Designing a minibinder for a plant pentatricopeptide repeat protein

The target is a pentatricopeptide repeat-containing protein from a flowering plant, possibly just one domain of it. The site is mostly helical and combines aromatic, polar and acidic side chains.

Target sequence: MQLVEKDPEGAIVWFWKAINGGDRVDSAVKDMAVVMTQLDRPEEAIEAINSFRCLCSKNSHPSLDNLLIDLYKFYKQPYDFNVEPPRS

Starting binder, 87 residues: MSENFKLLNELSRLFGKAAEKEFKKSKKLKKEGKEEKADKILDIMRSIFLKIAALRAALKNADEEIEKKIKKEAEKLRRDLLSIINN

A model of the two together, with the target as the first chain:
């Protein structure tokens, strides 16, 4: 995290390489999304979570989903987070 | 949800499949000493990732004309990702 504050773009590249290597993928995806959010790039953070979810363990999915929910709330995404239109 | 939002979510799922395949390929190339080819794979995947993210950003306040452009670009990316997956 200290390296992230000094060189956030370099940290994102490092996380890409970690994900590519298959080492600590779960934490790399989360940390990368956090850094992207700190850089005011929430769309990239959302994409990182959505794109790399399948590479993460099932144990990480609830925390990834919590991050995604927070990003949609903070980002005020115009898309309804519920995936189905109203039926009543 | 909008048609484009569903399409972007499909792109993210396809990206994950393509990345799983392409990252294994890049890792193998590095072990073979072919670092330039391995890095090129990662650059291509990062470029696609950033394009999907840019389309998400564009969708946020898109009018009808911008939504048509988003759909056109998203379908192009879908074809690119399917090509990678099926290659």
């Amino acid at each position: 995290m200290q390296l992230v504050e000094k060189d956030p773009e370099g940290a994102i590249v490092w996380f890409w390489k970690a994900i590519n290597g298959g080492d600590r993928v779960d934490s790399a995806v989360k940390d990368m999304a956090v850094v992207m959010t700190q850089l005011d790039r929430p769309e990239e953070a959302i994409e990182a979570i959505n794109s790399f979810r399948c590479l993460c363990s099932k144990n990480s999915h609830p925390s990834l989903d919590n991050l995604l929910i927070d990003l949609y709330k903070f980002y005020k995404q115009p898309y309804d987070f519920n995936v189905e239109p109203p039926r009543s | 949800m909008s048609e484009n939002f569903k399409l972007l979510n499909e792109l993210s799922r396809l990206f994950g499949k393509a990345a799983e395949k392409e990252f294994k390929k890049s890792k193998k190339l590095k072990k073979e000493g072919k670092e330039e080819k391995a890095d090129k794979i990662l650059d291509i995947m990062r470029s696609i990732f950033l394009k999907i993210a840019a389309l998400r950003a564009a969708l946020k306040n898109a009018d009808e004309e911008i939504e048509k452009k988003i759909k056109k670009e998203a379908e192009k990316l879908r074809r690119d990702l399917l090509s990678i997956i099926n290659n």

All structures and binding outcomes here are computed; none is measured. Mutations are always in the binder, which meets the target with two helices. Each variant is made from the baseline, the best design so far, and compared with it.

Q: Is the variant with Asn9 to Gln, Phe23 to Tyr and Lys60 to Ala predicted to bind better?

A: No, far worse. In the baseline, Phe23 rests against the target's Trp16, Ile19, Asn20 and Phe52, where an added hydroxyl may fit poorly. Alanine also cannot make Lys60's hydrogen bond to the backbone of target Tyr75. The variant has no reliable bound structure, so these explanations are tentative.

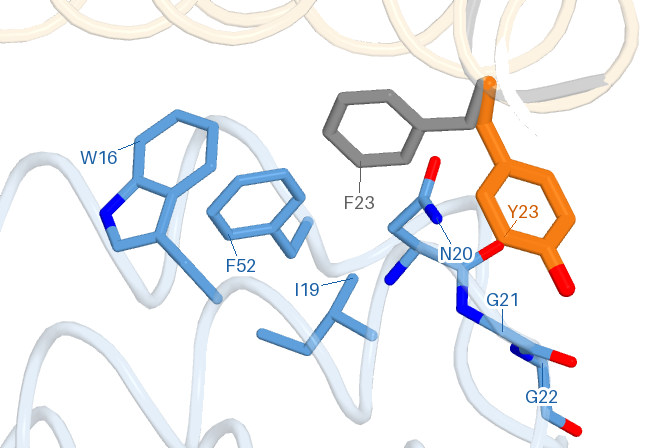
Phe23 to Tyr, overlaid on the baseline pose near target Trp16, Ile19, Asn20 and Phe52, with the old side chain gray, the new one orange and target residues blue. Dashes in these pictures mark polar contacts in a single prediction; the text counts only contacts that most of the models share.

Q: With Lys27 to Tyr, Lys30 to Ile, Ala53 to His and Arg56 to Asn, would predicted binding stay the same?

A: No, it would fall sharply, leaving the binder's placement uncertain. Neutral asparagine cannot replace Arg56's salt bridge to target Glu47, and histidine may crowd the spot where Ala53 meets target Glu44 and Glu47.

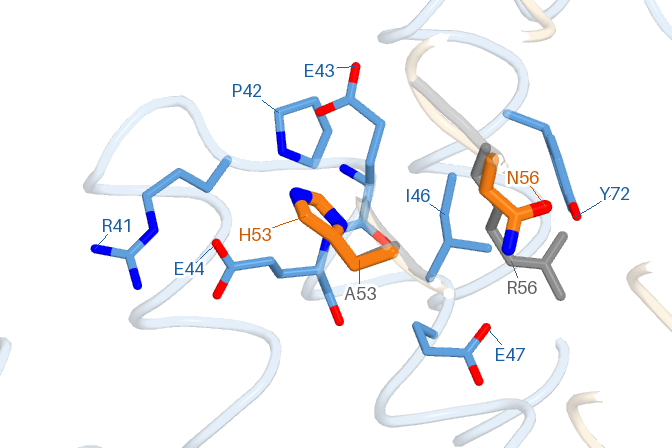
Ala53 to His and Arg56 to Asn, overlaid on the baseline pose near target Glu43, Glu44 and Glu47.

Q: Would Phe5 to Lys, Gly16 to Ser, Met45 to Phe and Arg46 to Ser hurt the modelled grip?

A: Yes, they would weaken it. Position 5 trades packing on target Tyr72 and Tyr79 for contact with Asp80 and a hydrogen bond to Pro78's backbone. Ser16 bonds to the backbone of target Ser51, but the binder's Phe49, Leu50 and Arg56 each lose a contact. The new hydrogen bonds apparently do not repay the lost packing.

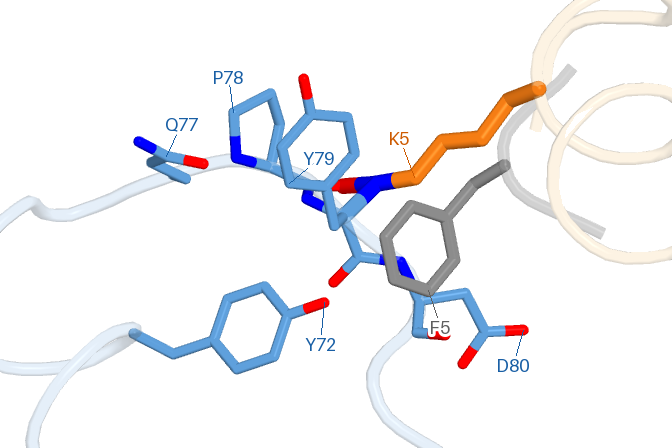
Phe5 to Lys, with target Tyr72, Pro78, Tyr79 and Asp80.

Q: Do Lys27 to Arg and Ala53 to His improve computed binding?

A: No, they are a large regression, with no dependable pose. Lys27 only grazes target Asn20 and Gly21, while Ala53 lies directly against the target, making the bulky histidine the likelier culprit.

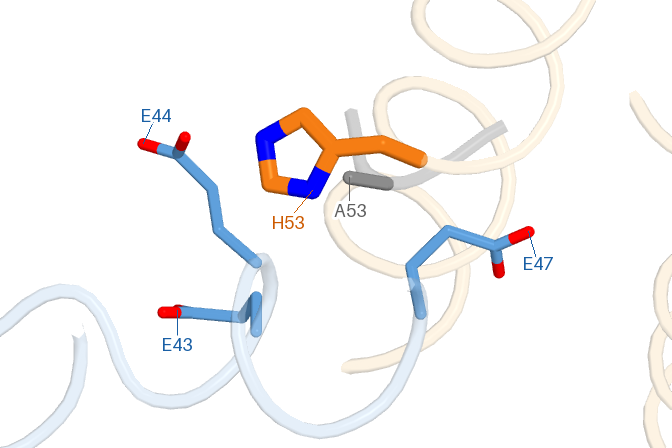
Ala53 to His, with target Glu43, Glu44 and Glu47.

Q: Is the variant with Phe5 to Val, Ser26 to Tyr, Lys27 to Leu and Arg46 to Ile predicted to be the better binder?

A: No, far worse, and it finds no clear placement. Short, branched side chains may not reproduce Phe5's packing on the target tyrosines or Arg46's on target Trp16.

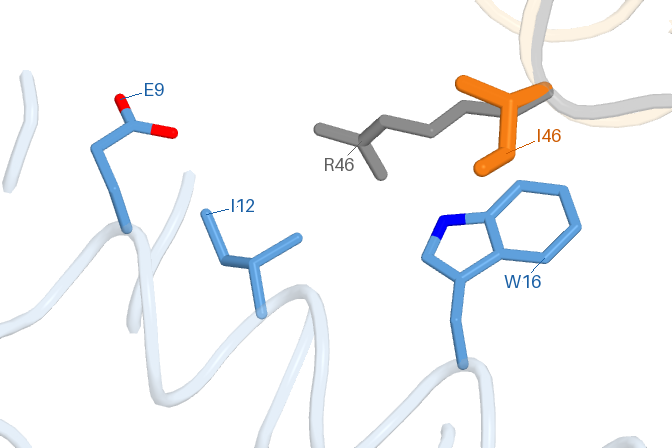
Arg46 to Ile, overlaid on the baseline pose near target Ile12 and Trp16.

Q: If Phe5 to Glu and Phe49 to Ile were the only differences, would modelled binding be unchanged?

A: No, it would drop steeply, with no trustworthy complex. Phe49 spans the target's Trp16, Met36, Glu44, Glu47, Ala48, Ser51 and Phe52. Isoleucine probably cannot fill that pocket, though the loss of Phe5's ring may also matter.

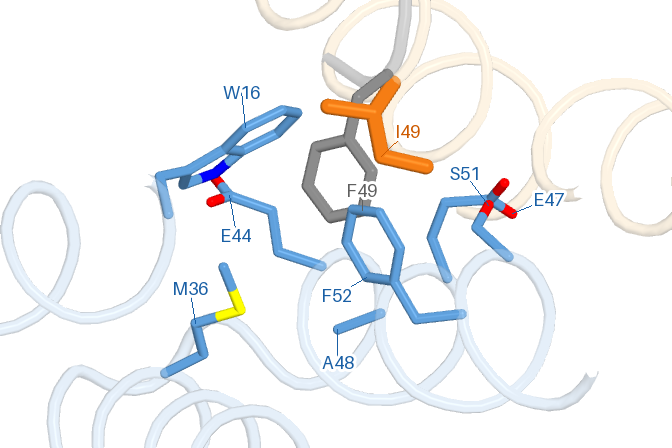
Phe49 to Ile, overlaid on the baseline pose near target Trp16, Met36, Ala48 and Phe52.

Q: Would Ser12 to Asn, Lys27 to Val and Arg56 to Lys weaken the predicted hold?

A: Yes, severely, and the pose becomes uncertain. Ser12 and Arg56 both bond to target Glu47. Lysine keeps the charge and asparagine the polarity, but their different shapes may upset this arrangement.

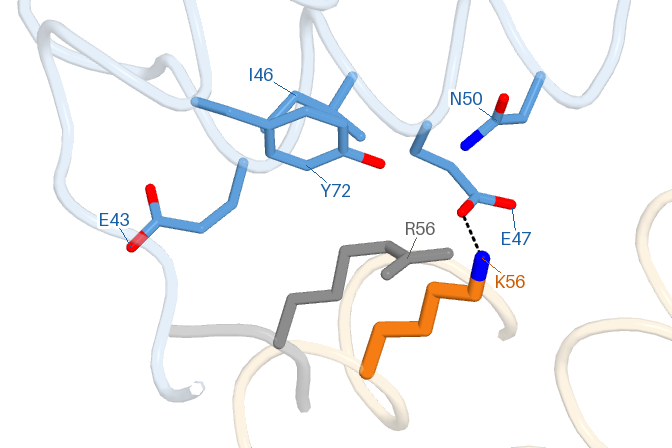
Arg56 to Lys, with target Glu43, Ile46 and Glu47.

Q: Are Phe5 to Ala, Phe23 to Tyr, Leu50 to Lys and Ala57 to Lys a predicted improvement?

A: No, a major step back, without a settled structure. The lysines replace residues touching target Glu44 and Glu43, which looks electrostatically sensible. Disturbing both phenylalanines may outweigh any such benefit.

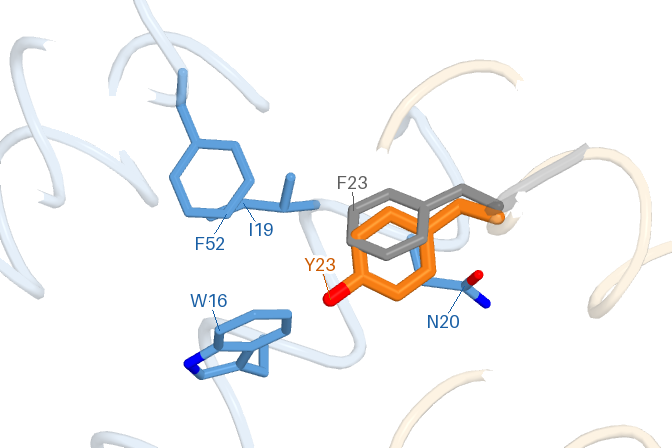
Phe23 to Tyr, overlaid on the baseline pose near target Trp16, Ile19, Asn20 and Phe52.

Q: Is the variant with Ser12 to Gln, Leu42 to Gln and Ile52 to Arg expected to bind better?

A: No, far worse, with no credible pose. Leu42 normally touches target Asn20, while Ser12 and Ile52 both meet target Glu47. Longer side chains at those two positions may crowd the glutamate.

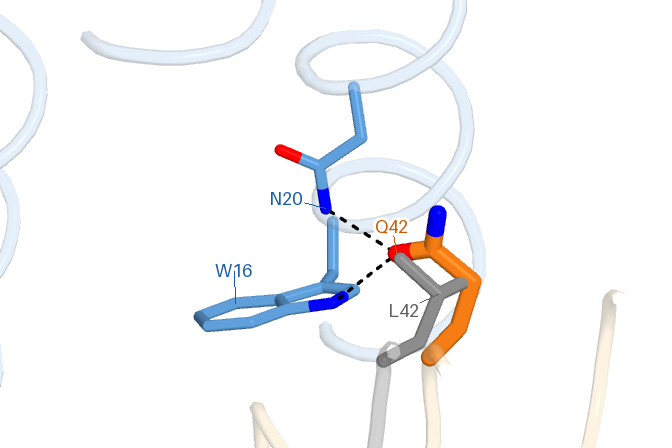
Leu42 to Gln, with target Trp16 and Asn20.

Q: If only Lys27 to Arg and Lys60 to Arg differed, would computed binding stay the same?

A: No, it would increase, and this variant becomes the baseline. Where Lys27 made glancing contact, Arg27 hydrogen-bonds to the backbone of target Asn20 and rests on Gly21. Position 60 exchanges its bond to target Tyr75 for a salt bridge with Glu43, while Leu50 loses touch with target Glu44. Arginine's reach plausibly helps at either position. The result also points to His53 as the problem in the earlier Arg27 variant.

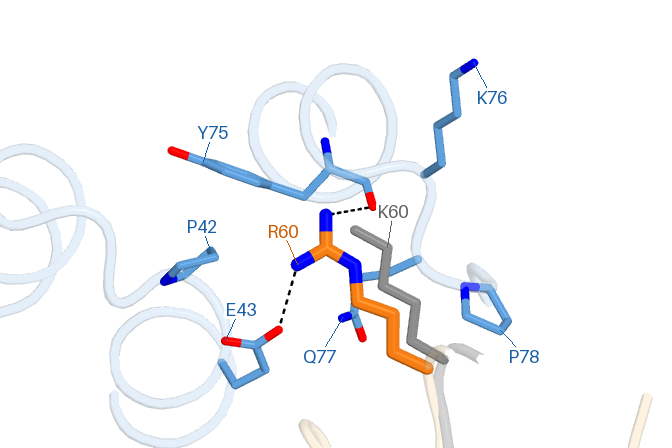
Lys60 to Arg, with target Glu43 and Tyr75.

Q: Would Asn9 to Asp, Phe15 to Ile and Ala53 to Leu hurt the predicted grip?

A: Yes, badly, leaving no reliable placement. Phe15 sits against target Ser51 and Phe52, and Asn9 barely reaches the target. Position 53 is again enlarged beside target Glu44 and Glu47, strengthening the suspicion that it has little room.

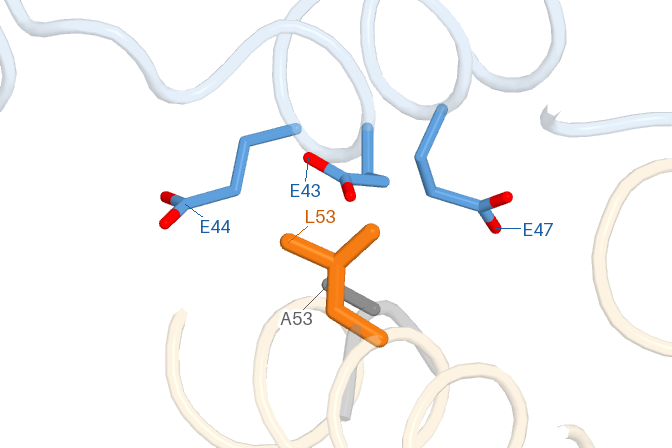
Ala53 to Leu, with target Glu43, Glu44 and Glu47.

Q: Do Asn9 to Ser, Arg46 to Asp and Phe49 to Gly improve modelled binding?

A: No, they are a steep regression, with no convincing complex. Glycine would leave Phe49's pocket empty, and aspartate is probably a poor substitute for Arg46's long side chain against target Trp16.

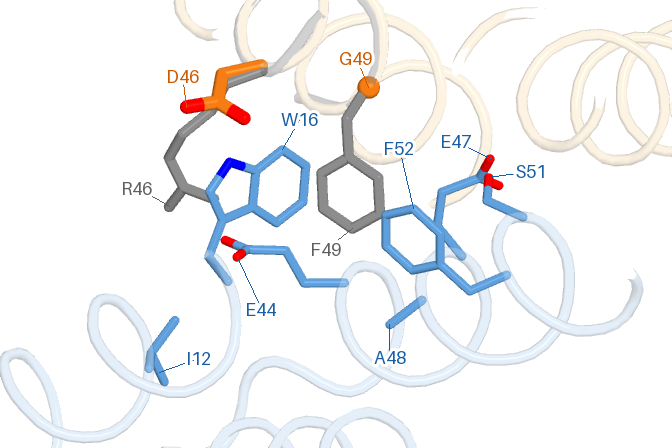
Phe49 to Gly and Arg46 to Asp, overlaid on the baseline pose near target Trp16, Glu47 and Phe52.

Q: Is the variant with Glu20 to Lys, Lys40 to Arg and Ala57 to Lys predicted to be the better binder?

A: Yes, and all three carry into the new baseline. Positions 20 and 57 still touch target Leu55 and Glu43, respectively, and position 40 still has no steady contact. The binder's Ser26 gains a hydrogen bond to target Asn20 and Phe23 gains contact with Trp16, while Phe49 and Ala53 each lose a contact. Extra positive charge may suit the acidic site, but the contacts offer no clear explanation.

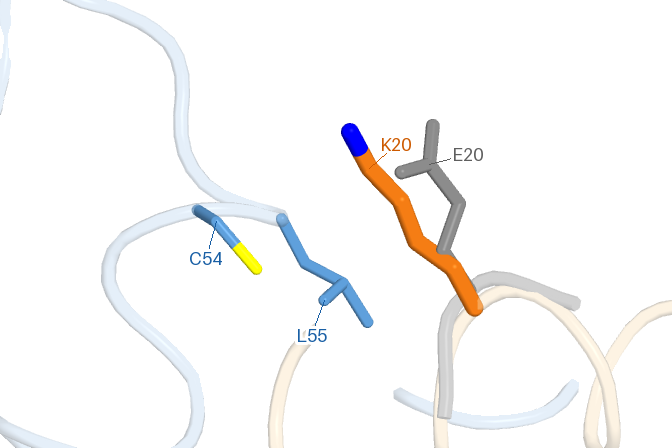
Glu20 to Lys, with target Cys54 and Leu55.

Q: With Ala19 to Pro, Phe23 to Tyr, Phe49 to Tyr and Arg60 to Phe, would predicted binding hold steady?

A: No, it would fall greatly, and the pose is unresolved. Proline may distort the first helix, both well-packed rings acquire hydroxyls, and phenylalanine cannot form Arg60's salt bridge to target Glu43. Any of these could be responsible.

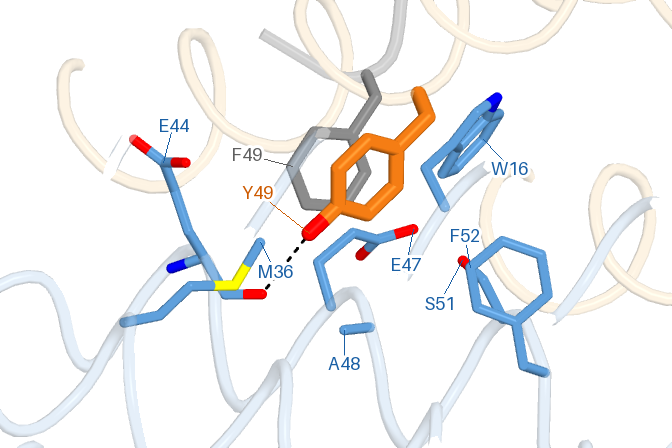
Phe49 to Tyr, with target Trp16, Met36, Ala48 and Phe52.

Q: Would Leu42 to Ala and Phe49 to Val loosen the computed grip?

A: Yes, greatly. Ala42 only brushes target Asn20 and Trp16. Val49 keeps target Trp16 but loses Met36, Glu44, Glu47 and Ala48, and the binder's Phe15 slips off Trp16. Although Ala53 regains target Glu47, the underfilled pocket probably dominates.

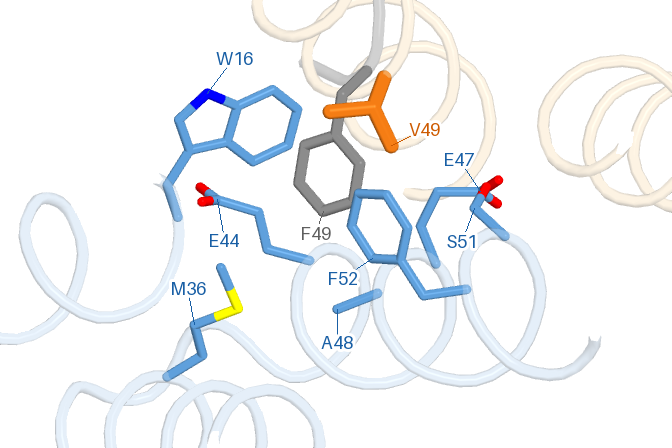
Phe49 to Val, with target Trp16, Met36, Glu44, Glu47 and Ala48.

Q: Do Phe15 to Leu, Ala38 to Gly, Leu42 to Glu and Leu50 to Ser improve predicted binding?

A: Yes, and all four are kept. Glu42 adds a hydrogen bond to target Asn20 while preserving the packing there. Leu15 retains target Ser51 but gives up Trp16 and Phe52, and the binder's Ala19 and Phe49 now reach Phe52. Ser50 leaves target Glu44, and position 38 stays out of steady contact. The binder also loses Ser26's hydrogen bond and Phe23's contact with Trp16. The new bond and repacking may explain the gain, but no mutation is isolated.

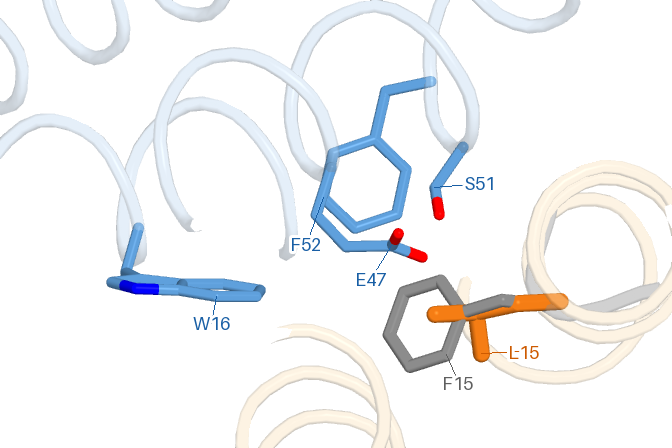
Phe15 to Leu, with target Trp16, Ser51 and Phe52.

This last variant is the best overall, predicted to bind far better than the start, with a confidently modelled interface.

Final binder: MSENFKLLNELSRLLGKAAKKEFKKSRKLKKEGKEEKGDRIEDIMRSIFSKIAALRKALRNADEEIEKKIKKEAEKLRRDLLSIINN

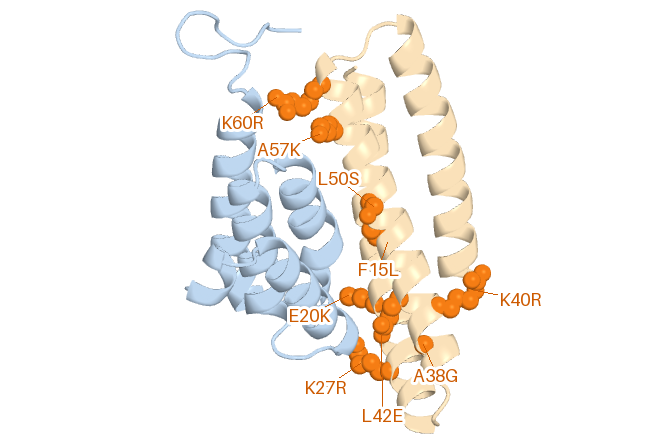
The final complex, with the target pale blue, the binder pale orange and side chains that differ from the start as orange spheres.

What the predictions favor for this target is an aromatic core flanked by polar contacts. Binder Phe49 fills the pocket around target Trp16, Met36, Ala48 and Phe52, and Phe23 covers target Ile19, Asn20 and Leu55. Leucine suffices at binder position 15, and Arg46 lies against target Trp16. At the acidic patch, the predictions favor Ser12 and Arg56 for target Glu47, and Lys57 and Arg60 for target Glu43. Near target Asn20, they favor hydrogen-bonding partners such as Arg27 and Glu42.

They disfavor smaller side chains at binder position 49, tyrosine at 23 or 49, added bulk at 12 or 53, and replacing Arg46 or Arg56. Because every variant combines mutations, these preferences are inferred from recurring patterns.